User: The target is phosphopantetheine adenylyltransferase from Alphaproteobacteria.

Target sequence: MKNSIGVFAGSFDPITFGHIDIIERCLTIVDTLVIAIGAQHSKAALFTPQERLDLIAETVKSDRLQLVTFDGLLVDEAKRLNANFLIRSIRNGQDFEYEKTMATMNKQLSGIETINLFANPQYSHISSSIVRQIAKMEGDISKFVPKNIVNSIKRKLN

Starting minibinder: MTLEELERKIMSDVQNLQMEEDDLNPEDEADAKRQKKLRKEMRKHLKGLVKAFAAEYKAKGKGLSKRNRLVLFEARQLIKNLAQ

The predicted pose of the binder on its target:
């Protein structure tokens, strides 16, 4: 494949070092990486979808990175983008069979392959949920997210 | 619902579960409890969808595709995996 396209979907509310690790590793594997954010707003969301896109663009600078919102099925969006792969992270062995089943279903139903990357162990404890929880308690989140994200969260909560 | 509609509903519901779980910290007690609740609710929901799929599959009779059989198999495996 001469110009491969991968799609990495998530909420990114906010983007974390765990996400950044996966993004950077994917950029060594595919020619273009599309970050796809579900457009559906949640009452619990810290940032709007557009705010999340802007923060990702500020955080990871690459001319091979594209950012979209999507509604509905990810496999339909991937097809619209002519993507070759979905990108998934596996954080632990308990998720392996679950991820295998999902990748198999997506390929069977849509023809799209999934690339599964094992999470870097040093980041496997990081999640957007824990970042939001710590930030709301006015705790230090600098070990989980880059400085610009720390500053953006502080502004959002004030 | 048609077989196609049921397939897409299964895909949509499972995608939503994946997105919910991706946001959670499995080492956090509250998030682990939320994950368990999400999986229990999804497992019950999927059993209903798989039952509907199997009924529609049988109603189509002879000539059903290899695709339909594989989807049913994988959906049943997912139900099993969500119980763990």

Advisor: All structures and binding effects discussed here come from computation, not from measurement.

User: What does I10K do in the binder's first helix?

Advisor: Predicted binding is about the same, so the starting design remains the incumbent. I10 only grazes the target's M105, and the lysine finds no stable partner, which suggests that this position contributes little.

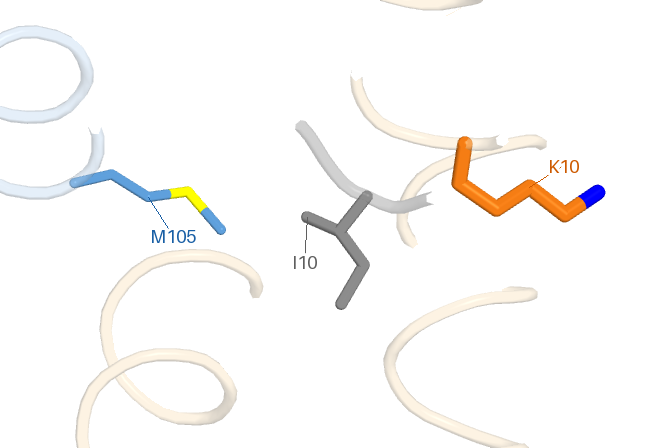
Close-up of I10K beside the target's M105, with the old side chain gray, the new one orange and target residues blue. Only one of the repeated predictions is pictured each time, with dashes for its possible hydrogen bonds; the text counts only contacts that most of the models share.

User: What about V14P together with R67E?

Advisor: This mutant ranks far worse and is discarded. In the incumbent, V14 rests against the target's M102, while R67 in helix 3 touches target L109 and hydrogen-bonds to the backbone of Q108 and L109. The mutant has no reliable modelled placement. Proline may disrupt helix 1, and glutamate cannot donate arginine's hydrogen bonds, but either substitution could be responsible.

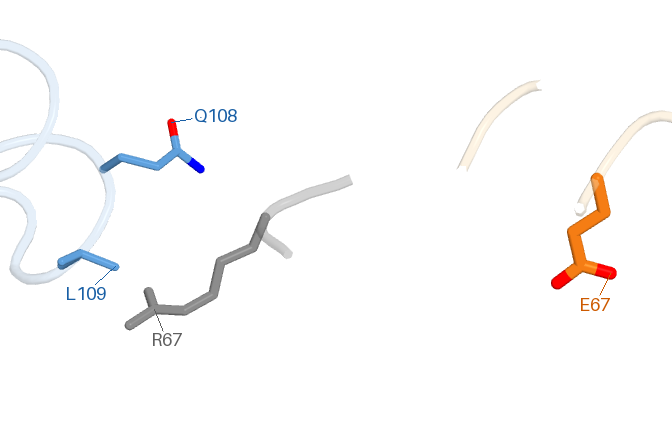
R67E near target Q108 and L109, with the mutant laid onto the earlier design's pose.

User: How does E21Y in helix 1 fare?

Advisor: It is predicted to bind more tightly and becomes the incumbent. The backbone hydrogen bond to the target's R91 survives, and the tyrosine now lies against target D95 and hydrogen-bonds to it. Replacing a negative charge with a hydrogen-bond donor plausibly suits that acidic neighbour. The binder's D22 and E27 also gain hydrogen bonds, to target R91 and S124, although helix 1 loses some nonpolar contacts.

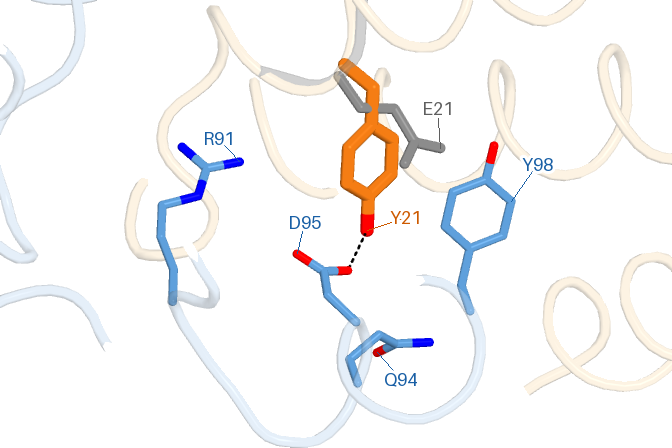
E21Y among the target's R91, Q94, D95 and Y98.

User: What if D28W and R39Q are added?

Advisor: The predicted effect is neutral, and neither is kept. In the binder's loop, tryptophan touches the target's I130 just as aspartate does, so the extra bulk finds no new partner. In helix 2, the shorter glutamine gives up R39's contact with target Q94, while the binder's D31 gains a hydrogen bond to target Q133. Small gains and losses may cancel.

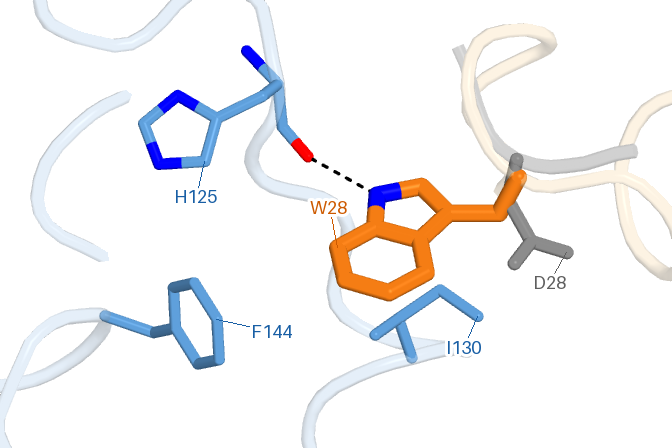
D28W with target H125, I130 and F144.

User: And L70P in helix 3?

Advisor: Predicted binding is weaker, so the incumbent stays. L70 lies against the target's Q108 and L109, whereas proline reaches only Q108. Farther along the helix, the binder's L78 loses touch with target M102. Proline lacks the backbone NH that a helix relies on, so distortion of helix 3 is a likely cause.

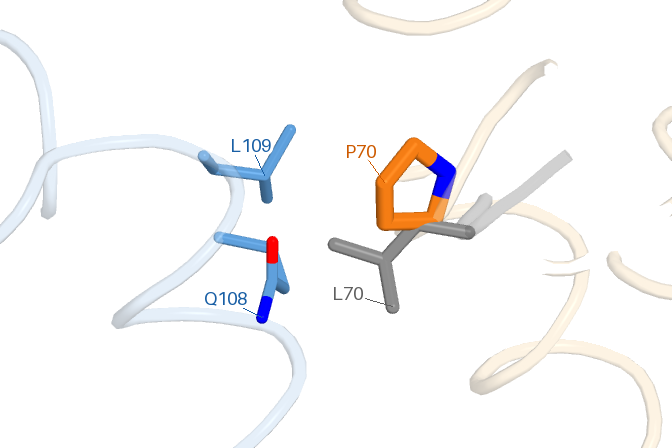
L70P next to the target's Q108 and L109.

User: What happens with N81D, later in that helix?

Advisor: The predicted effect is positive, and this mutant takes over as incumbent. Asparagine and aspartate both sit against the target's E97 and Y98 and hydrogen-bond to its T101. A carboxylate might accept that bond more strongly, but it also brings a negative charge close to E97. The contacts do not really account for the gain.

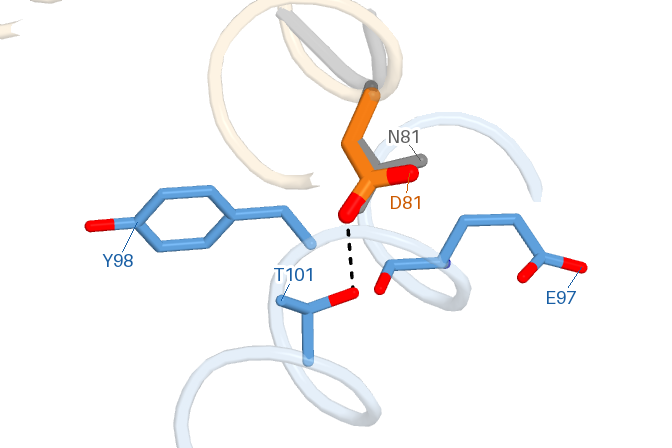
N81D beside target E97, Y98 and T101.

User: How about Q18R with E74F?

Advisor: The pair ranks better, and both substitutions are carried forward. In helix 1, Q18 touches the target's R88 and hydrogen-bonds to its Y98. Arginine still leans on Y98 and forms a salt bridge with target D95, despite the positive R88 and R91 nearby. The binder's Y21 shifts from target D95 to Q94, and its D22 gains a salt bridge with target R91.

In helix 3, E74 touches only the target's M105, while phenylalanine covers T104, M105 and Q108. A ring plausibly suits this uncharged surface better than a carboxylate does, though the credit cannot be divided between the substitutions.

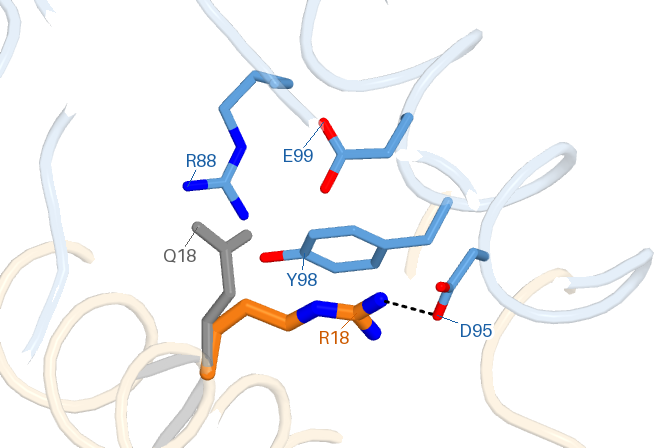
Q18R among the target's R88, D95, Y98 and E99.

User: What does F74Y do at that same binder position?

Advisor: It leaves predicted binding essentially unchanged, so F74 stays. Tyrosine covers the same target residues, T104, M105 and Q108, and its hydroxyl finds no hydrogen-bond partner there. The ring appears to be the useful part of both side chains.

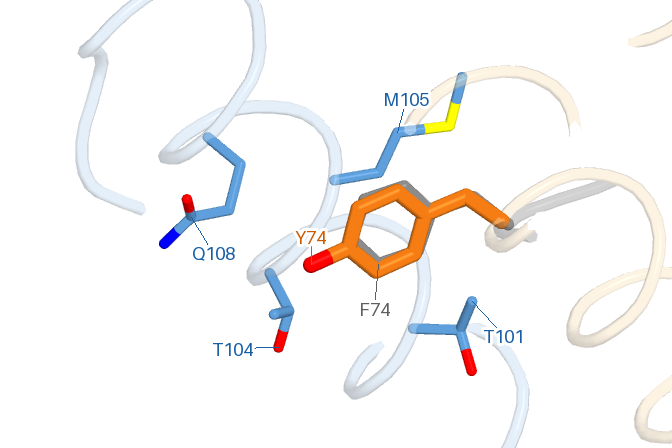
F74Y with target T101, T104, M105 and Q108.

User: And D31S combined with L82P?

Advisor: That mutant is predicted to bind more weakly and is dropped. D31 in helix 2 hydrogen-bonds to the target's S129 and Q133, while the shorter serine merely brushes S129 and I130. Near the end of helix 3, L82 rests on target Y98, but proline touches E97 instead. The salt bridge from binder D22 to target R91 also disappears. Lost hydrogen bonds, lost aromatic contact or a disturbed helix could each contribute.

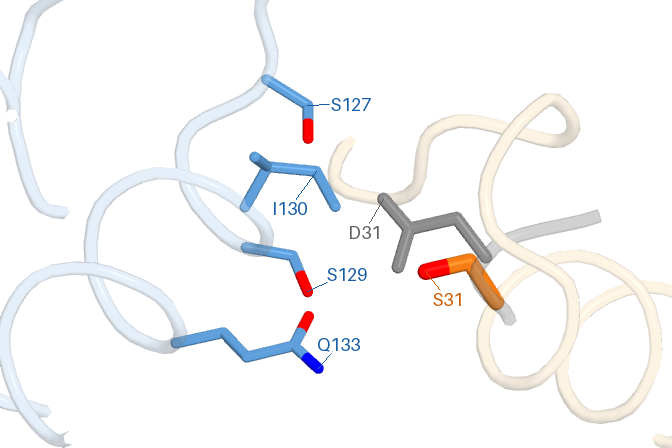
D31S near the target's S127, S129, I130 and Q133.

User: What is the effect of S12G in helix 1?

Advisor: The mutant ranks about level with the incumbent and is not adopted. Serine and glycine both make only glancing contact with the target's L73, so there seems to be little to lose.

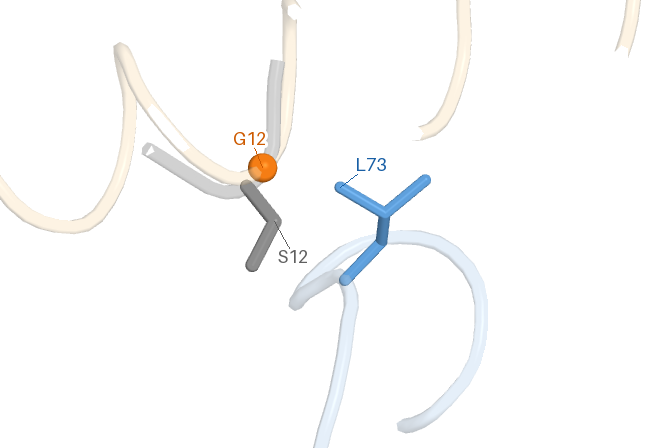
S12G beside target L73.

User: What about E27N and D28N in the binder's loop?

Advisor: Predicted binding hardly moves, and the incumbent stands. E27 touches and hydrogen-bonds to the target's S124, and asparagine bonds to that residue's backbone instead. N28 meets target I130 as D28 does. Both partners are uncharged, which may be why the negative charges seem dispensable.

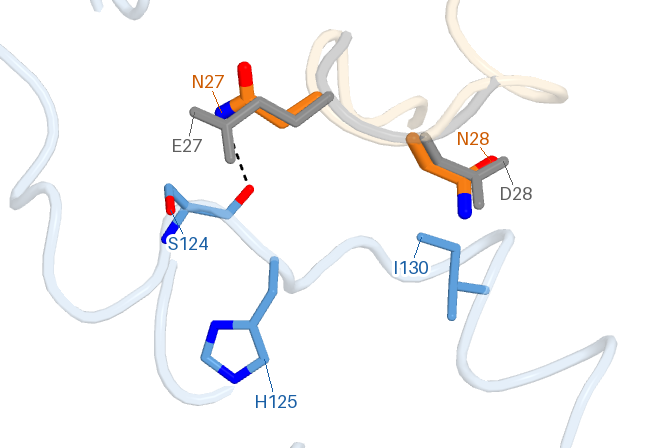
E27N and D28N with the target's S124, H125 and I130.

User: How do R8K and R18G fare together in helix 1?

Advisor: Their predicted effect is negligible, and both arginines stay. Lysine preserves R8's contact with the target's L73 and its salt bridge with D76. Glycine loses R18's salt bridge with target D95 and its contact with Y98, but also removes a positive charge near R88 and R91. Meanwhile, the binder's Y21 returns to target D95 and its M42 reaches target Y98. That may compensate, and it suggests that R18 is not essential.

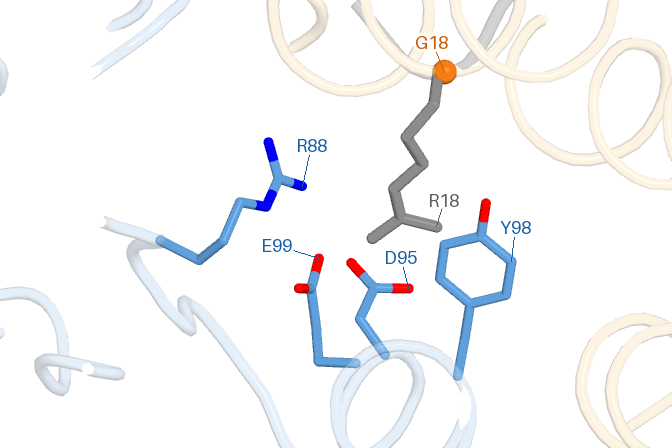
R18G among target R88, D95, Y98 and E99.

User: And P26D in the loop?

Advisor: It ranks about the same, so the proline is retained. P26 lies against the target's R91, whereas aspartate hydrogen-bonds to target N92. The binder's N25 also moves a hydrogen bond from the backbone of target H125 to that of I126. These look like even trades.

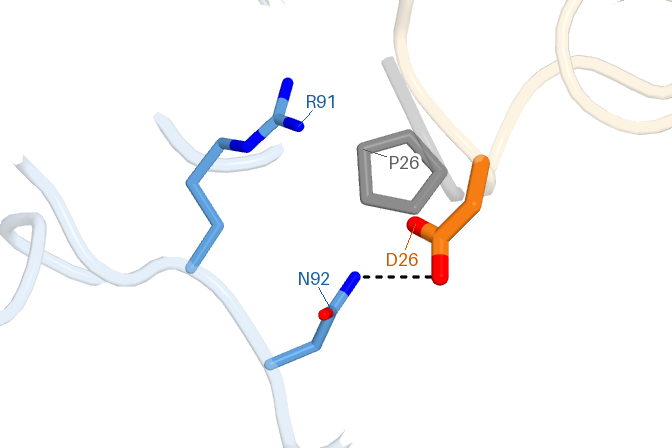
P26D beside the target's R91 and N92.

User: What does L70F do in helix 3?

Advisor: Predicted binding is neither stronger nor weaker, and L70 stays. Leucine touches the target's L109 in the incumbent, while phenylalanine touches Q108 instead. Since this mutant also lacks the L109 contact, the earlier penalty for proline more likely reflects its effect on the helix.

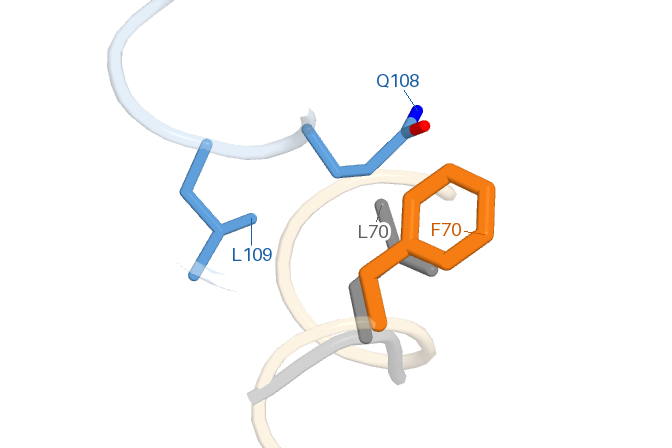
L70F next to target Q108 and L109.

User: What about Q84M at the binder's C-terminus?

Advisor: The predicted effect is again neutral, and it is not kept. Q84 touches the target's Q94, while methionine settles on no target residue, so this terminal contact seems to matter little.

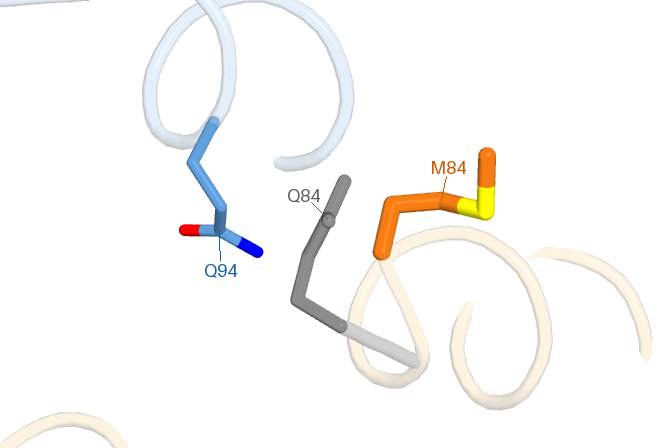
Q84M near the target's Q94.

User: How does D23L with D81Y turn out?

Advisor: Predicted binding is far weaker, and the mutant is rejected. At the end of helix 1, D23 hydrogen-bonds to the target's S128, makes a backbone-to-backbone bond with S129 and forms a salt bridge with R132. Leucine keeps none of these, lying against target D13 and A45 with just a backbone hydrogen bond to R132. In helix 3, tyrosine still touches target Y98 but loses D81's hydrogen bond to T101 and its contact with E97. Both sites lose polar interactions, so neither substitution can take the blame alone.

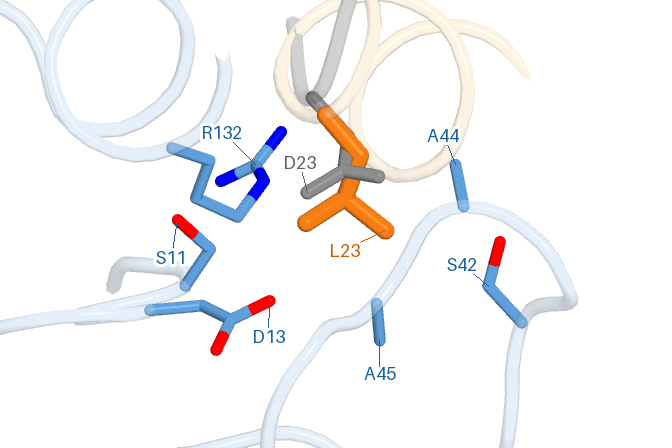
D23L with target S11, D13, S42, A44, A45 and R132, with the old binder laid onto the new pose.

User: Which design is best overall?

Advisor: It is the incumbent carrying Q18R, E21Y, E74F and N81D. It ranks far better than the start, and its interface is predicted with confidence.

Final sequence: MTLEELERKIMSDVQNLRMEYDDLNPEDEADAKRQKKLRKEMRKHLKGLVKAFAAEYKAKGKGLSKRNRLVLFFARQLIKDLAQ

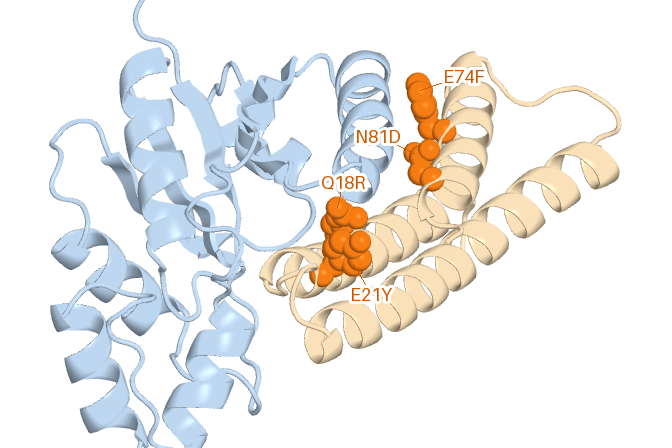
The whole final complex, with the target pale blue, the binder pale orange and the side chains that differ from the start as orange spheres.

User: What does this target want from a binder?

Advisor: The predictions favor an intact helix 3 that presents nonpolar side chains to the target's helix from Y98 to L109. That means phenylalanine or tyrosine at binder position 74, with L70, V71, L78 and L82 alongside. Aspartate is preferred to asparagine at position 81, facing target T101.

Helix 1 supplies much of the polar recognition. The predictions favor tyrosine over glutamate at binder position 21, near target Q94 and D95. The best models also have arginine or lysine at position 8 for target D76, and Q15 bonding to the backbone of target G72 and L74. The binder's D22 meets target R88 and R91, its D23 meets S128 and R132, and its D31 in helix 2 meets S129 and Q133. Of these, 8, 23 and 31 change only in paired substitutions, and 15 and 22 are untested.

Binder positions 10, 12, 18, 26 to 28 and 84 appear tolerant of the substitutions tried. The predictions argue against proline within the contacting helices and, less certainly, against giving up R67 or the hydrogen-bonding aspartates at 23, 31 and 81.